User: The target is a DUF3368 domain-containing protein from Aquiflexum: MKVVADSSVLVGFLALGKIEILTEFFYQILIPESVYEELQSLKNYGYDLGPISHGSFIVAECRNKTAVNELIKVLDIGESESIIISMERSADLLLIDEKKGRKIAENLGIKITGILGLLIKAKIEGKIDSLKSEIEVLKEKLNFRLDDKLVNYALRQVGEL
The starting design is a 68-residue minibinder: MKKRAVDYFSEEDMDKVAKKYPDIYEMFYDWVKNKEPGLSPKEKRAEAVYKVLVLLGVSEKDIKKYLQ

Backbone model:
């Protein structure tokens, strides 16, 4: 499975120290150049980017600048490149959390998921012990915004509520 | 169940969009060809045109108005 990853998902898994879960799910993970550059700034906050050097991660250049220029009118550069690279590379899935970017991707016919969906999958597959604990770490280490109703639904689905 | 873009566009409408936004259209046409190989050529063109309009921010409800 070839996927494209936006920054919020990568930052979330780096903060959890569980980037290897992504390499277990996906054979190829494309990181837009703008997202990769954003991740480099995280070294200033003590994050270890070593796990991003794994061979499943590929930094991808966005070629259709005309299409990106239309999207940056309403999205940030990382989200815009993530969507356009997904189309250019016929990616199977786009990993994205931002609400407007998710909507545009869905309207284009791109399959999407976010960090909560990936953590639900990880719990169901036995790759994490507790979904609740991982969510608590995300809240503690990051100002990561998750809809309380969606979180409660997810916890019920995995038997943690 | 897929939305049927081919029902919204005449050949003239599809030509207008493809000529005005050739780079964006070609990217979407290639994507549709790869993801939907079973569609007819007209259906593939219509899907690509629809995605051009989505990228430009034209809502589904406004697509017919945009092409008038």
């Amino acid at each position: 499975m070839k996927v494209v990853a936006d920054s919020s998902v990568l930052v979330g898994f780096l903060a959890l120290g569980k980037i290897e879960i992504l390499t277990e799910f996906f054979y190829q993970i494309l990181i837009p150049e703008s997202v990769y550059e954003e991740l480099q700034s995280l070294k200033n906050y003590g994050y270890d980017l070593g796990p991003i050097s794994h061979g499943s991660f590929i930094v991808a250049e966005c070629r259709n600048k005309t299409a990106v220029n239309e999207l940056i009118k309403v999205l940030d550069i990382g989200e815009s490149e993530s969507i356009i690279i997904s189309m250019e590379r016929s990616a199977d899935l786009l990993l994205i959390d931002e609400k407007k970017g998710r909507k545009i991707a869905e309207n284009l016919g791109i399959k999407i998921t976010g960090i909560l969906g990936l953590l639900i999958k990880a719990k169901i597959e036995g790759k994490i012990d507790s979904l609740k604990s991982e969510i608590e770490v995300l809240k503690e280490k990051l100002n990561f915004r998750l809809d309380d109703k969606l979180v409660n639904y997810a916890l019920r689905q995995v038997g943690e509520l | 169940m897929k939305k049927r873009a081919v029902d919204y566009f005449s050949e003239e409408d599809m030509d207008k969009v493809a000529k005005k936004y050739p780079d964006i259209y070609e990217m979407f046409y290639d994507w549709v060809k790869n993801k939907e190989p079973g569609l007819s050529p007209k259906e593939k063109r219509a899907e690509a045109v629809y995605k051009v309009l989505v990228l430009l921010g034209v809502s589904e409800k406004d697509i017919k108005k945009y092409l008038q």
How does it sit?

Expert: The binder's second and third helices lie against a largely helical patch of the target. Binder I24, M27, F28, W31, V54 and L55 cover a surface that includes target A67, L71, I84, M87 and L108. At the edge, binder K35 forms a salt bridge with target D92. Every structure and binding outcome here is computed rather than measured.

User: What does F28L+N34T do?

Expert: It is predicted to improve binding and becomes the current lead. On the second helix, the smaller L28 keeps target M87 but loses L108, and T34 gives up the hydrogen bond to target S90. Binder W31 now reaches target I110 and hydrogen-bonds to the L108 backbone, while M27 trades target M87 and E88 for A67. Repacking may explain the gain, though neither swap is tested alone.

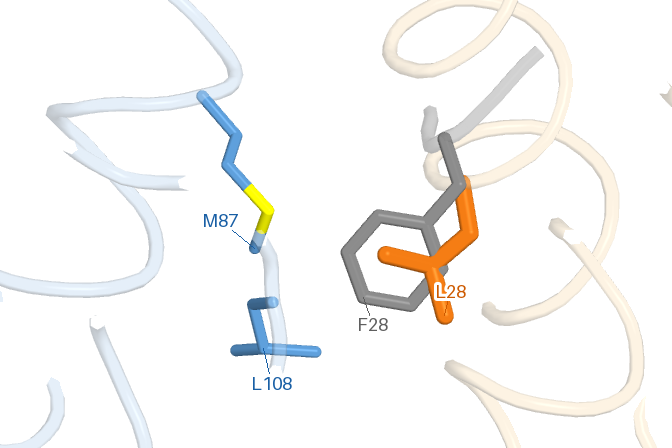
F28L near target M87 and L108, with the old side chain gray, the new one orange and target residues blue. In every panel, a dashed line is a polar contact in that particular model; the text follows the consensus of the predictions, so the two can differ.

User: And K51M?

Expert: This swap is predicted to impair binding, so it is dropped. On the third helix, methionine rests against target L108 just as lysine does in the current lead. The lost charge may matter, but the contacts do not show why.

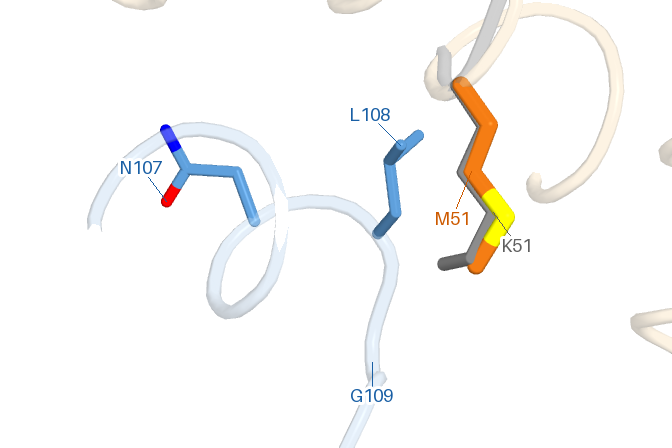
K51M beside target N107, L108 and G109.

User: What about V54P?

Expert: Predicted binding diminishes, and valine stays. V54 lies against target N107 and L108, whereas proline reaches only N107. Proline also lacks a backbone NH and may distort the third helix. Binder M27 regains target M87, apparently without compensating.

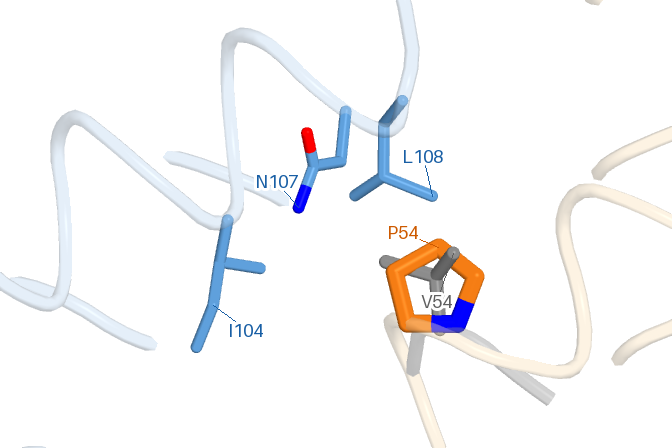
V54P with target I104, N107 and L108.

User: How does L56Y fare?

Expert: It is predicted to be very damaging and is set aside. Either side chain at this third-helix position touches target E70, so the contacts leave the drop unexplained. The bulkier ring may fit poorly.

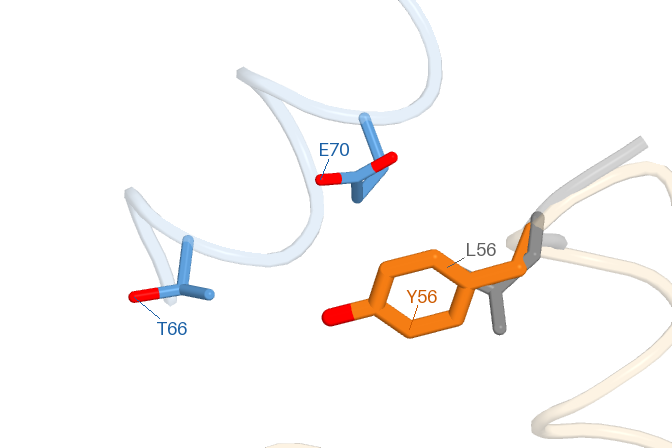
L56Y near target T66 and E70.

User: And Y50F+K51H?

Expert: The pair is predicted to impair binding sharply, leaving the current lead unchanged. Y50 only grazes target N107, and F50, without the hydroxyl, has no lasting contact. H51 stays against target L108 and hydrogen-bonds to its backbone, so an added hydrogen bond does not ensure a better design.

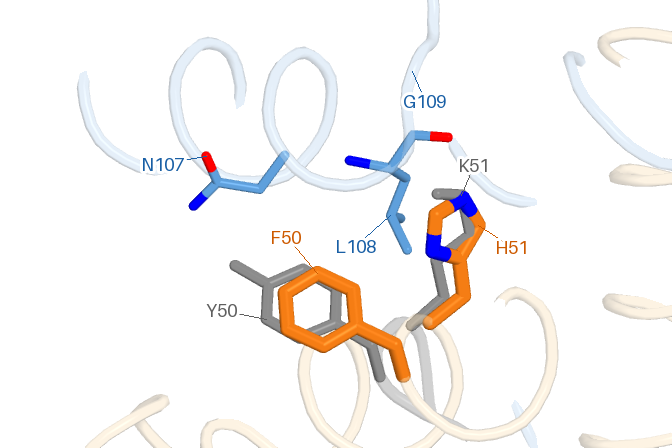
Y50F+K51H alongside target N107, L108 and G109.

User: What happens with W31F+L55A?

Expert: Binding is predicted to diminish greatly, and neither swap is kept. The binder can no longer be placed reliably. Phenylalanine lacks the ring NH that W31 can offer the target L108 backbone and has less surface for M87 and I110. Alanine removes most of the side chain covering target A67, E70 and L71. Either loss could be responsible.

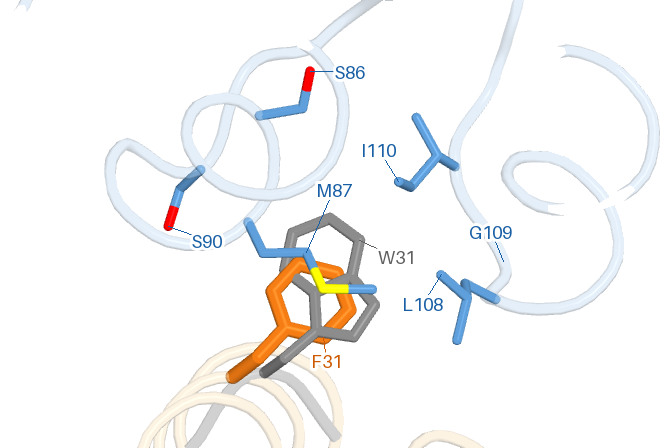
W31F among target M87, S90, L108 and I110.

User: What about I24W?

Expert: This swap is predicted to boost binding, and it joins the current lead. Like isoleucine, tryptophan lies on target T66 and A67, but it also reaches E70 and hydrogen-bonds to T66. A broad ring with a hydrogen-bond donor seems to suit this partly polar edge. Nearby, binder L55 shifts from target A67 and E70 toward L108, and M27 trades A67 for E88.

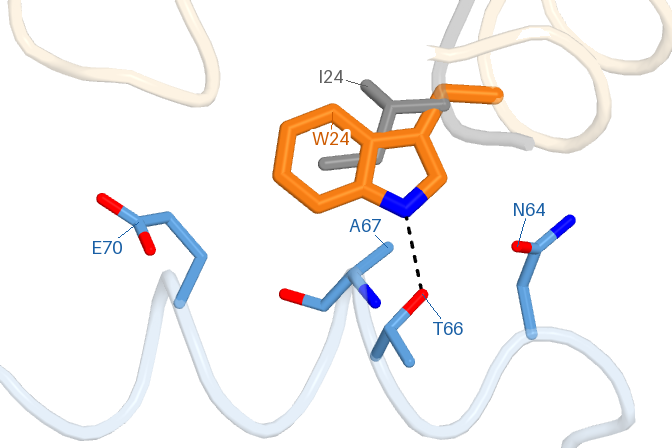
I24W beside target N64, T66, A67 and E70.

User: And V54Y+L55A?

Expert: A large loss of binding is predicted, so the design is discarded. It has no dependable placement on the target. Tyrosine may crowd valine's spot against target N107 and L108, while alanine is probably too short to replace leucine on L71 and L108.

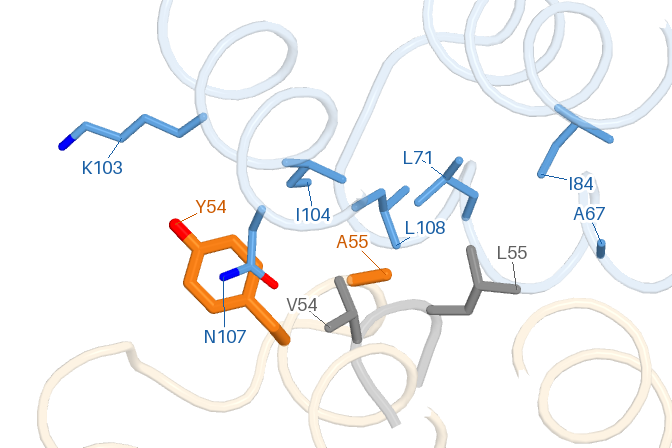
V54Y+L55A facing target L71, I104, N107 and L108.

User: What does S10T+E36M do?

Expert: The pair is predicted to be advantageous and is carried into the current lead. Both positions lie in binder loops, with no persistent target contact before or after. An effect on the binder's own shape or charge is possible, but the contacts offer no explanation.

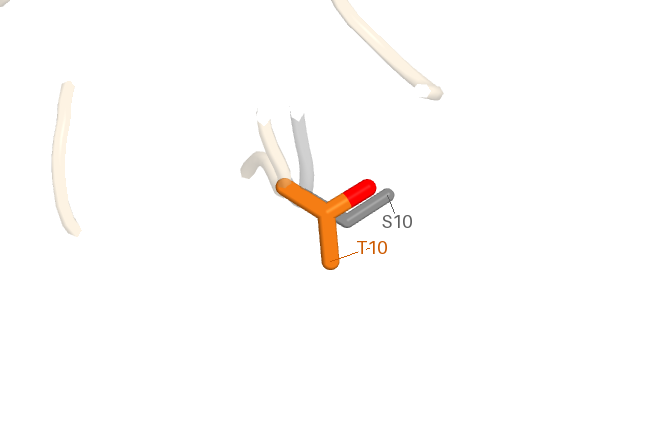
S10T, with no target residue close enough to be drawn.

User: How about K35L+L55F?

Expert: These swaps are predicted to be severely damaging and are not retained. The binder's position becomes uncertain. Leucine cannot reproduce K35's salt bridge to target D92 or its hydrogen bonds to the S90 and A91 backbone. Phenylalanine may also be too bulky against target L71 and L108.

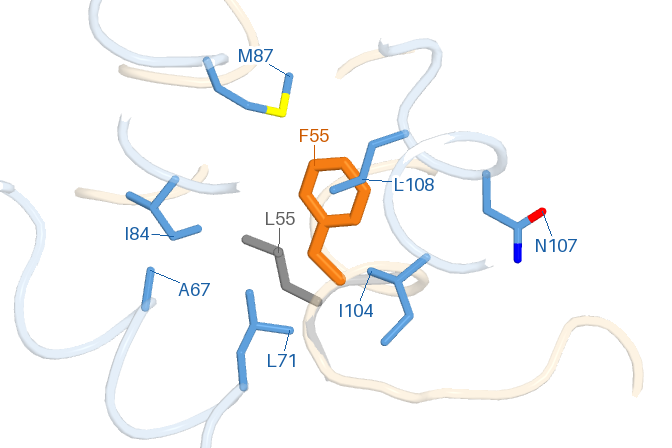
L55F laid onto the earlier design's pose, near target L71, M87 and L108.

User: And D23N+K51R?

Expert: Together they are predicted to impair binding heavily, and the current lead stands. No clear binding arrangement emerges. D23 hydrogen-bonds to target N64 through backbone, while K51 in this lead both touches target L108 and bonds to its backbone. Arginine keeps the charge but changes the geometry, and asparagine removes a negative charge. Their effects cannot be separated.

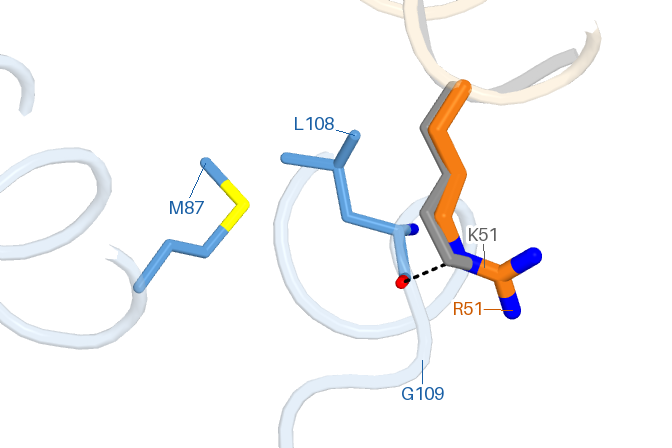
K51R near target M87, L108 and G109.

User: What about W31N+L56T?

Expert: Predicted binding diminishes steeply, so both are dropped. The model cannot settle on a placement. Small, polar asparagine is unlikely to cover target M87, S90 and I110 as W31 does. Threonine shortens the side chain that meets target E70 and is less favorable in a helix.

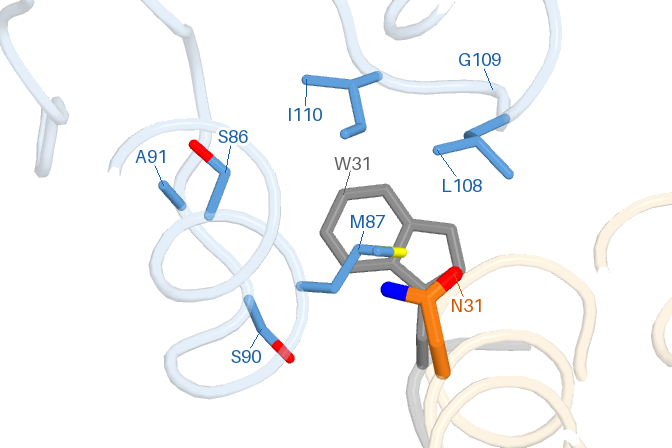
W31N amid target M87, S90 and I110.

User: How does L28V+V54I fare?

Expert: It is predicted to impair binding and does not replace the current lead. V28 still meets target M87, and I54 still meets N107 and L108. With the same partners, the cause is unclear, though finer differences in shape may count.

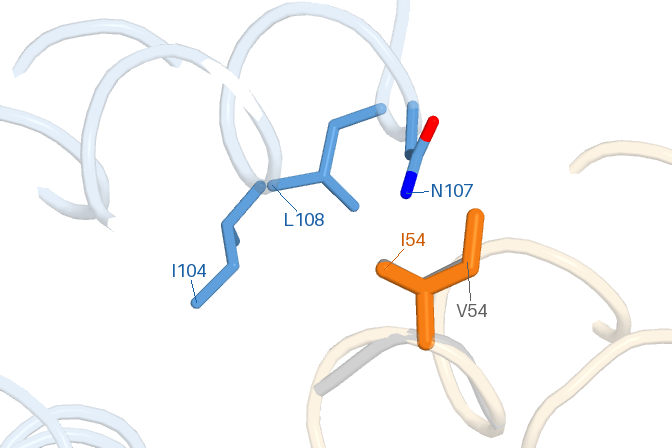
V54I beside target I104, N107 and L108.

User: And W24M+M27H?

Expert: The prediction is a major loss of binding, and neither swap stays. The design lacks a trustworthy docking position. Methionine gives up W24's broad ring and its hydrogen-bond donor for target T66. Histidine is more polar and rigid than M27, which threads among target N64, I84, M87 and E88.

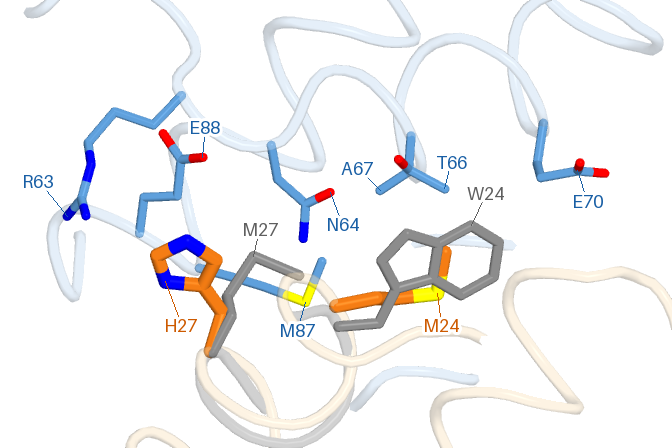
W24M+M27H with target N64, T66, E70, M87 and E88.

User: What does D23E+M27F do?

Expert: It is predicted to be highly damaging and is left out. The binder's placement is unresolved. Glutamate lengthens the side chain beside target N64, and phenylalanine puts a stiff ring where methionine can bend against target I84 and M87. Flexibility at binder position 27 may matter, but no swap isolates it.

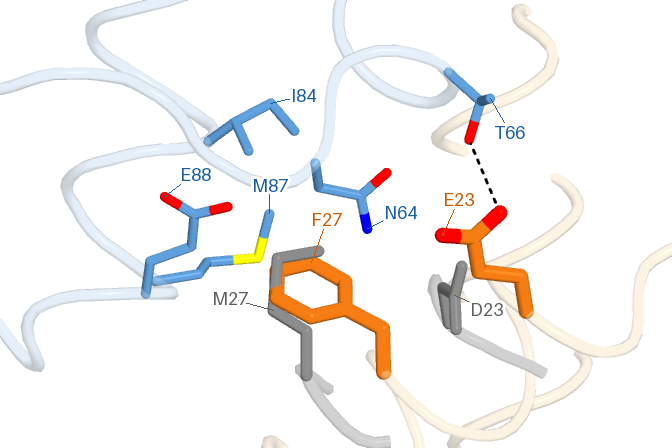
D23E+M27F near target N64, I84, M87 and E88.

User: And W31R?

Expert: Binding is predicted to diminish drastically, so tryptophan stays. This swap alone leaves the binder without a credible placement. Arginine is large, but its charged, flexible side chain probably cannot replace a broad ring against target M87 and I110.

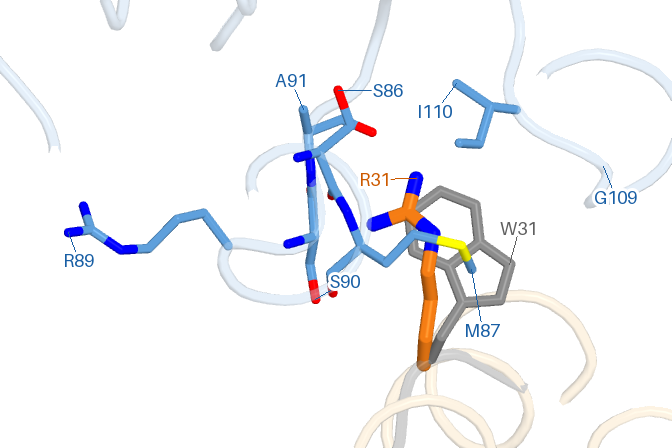
W31R laid onto the earlier design's pose, near target M87, S90 and I110.

User: Which design is best overall?

Expert: The one carrying S10T+I24W+F28L+N34T+E36M, which is predicted to bind far better than the start and has a confidently modelled interface.
Its sequence is: MKKRAVDYFTEEDMDKVAKKYPDWYEMLYDWVKTKMPGLSPKEKRAEAVYKVLVLLGVSEKDIKKYLQ

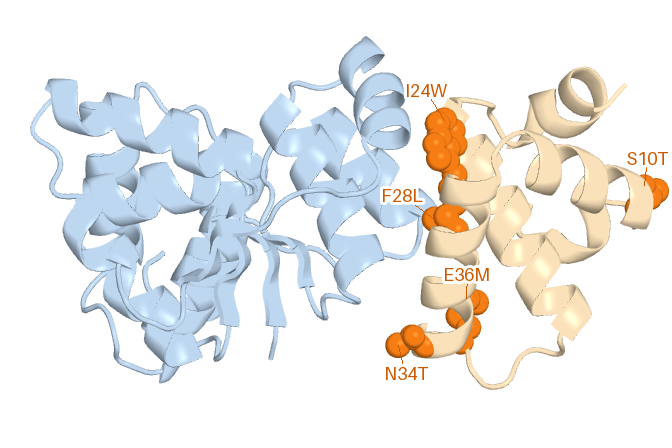
The final complex, with the target pale blue, the binder pale orange and side chains that differ from the start as orange spheres.

User: What does this target want from a binder?

Expert: The predictions favor tryptophan at binder position 24, covering target T66, A67 and E70, and at 31, covering M87, S90 and I110. They also favor keeping binder V54 against target N107 and L108, L56 against E70, and K51 beside the L108 backbone.

Evidence for the other positions comes only from paired swaps. It favors flexible M27 and aliphatic L28 near target M87, L55 on target L71 and L108, D23 beside target N64, and positively charged K35 reaching target D92.

The predictions argue against arginine at binder position 31, methionine at 51, proline at 54 and tyrosine at 56. Shrinking W31 or L55 also looks risky, and keeping the same contact partners does not guarantee the same predicted binding.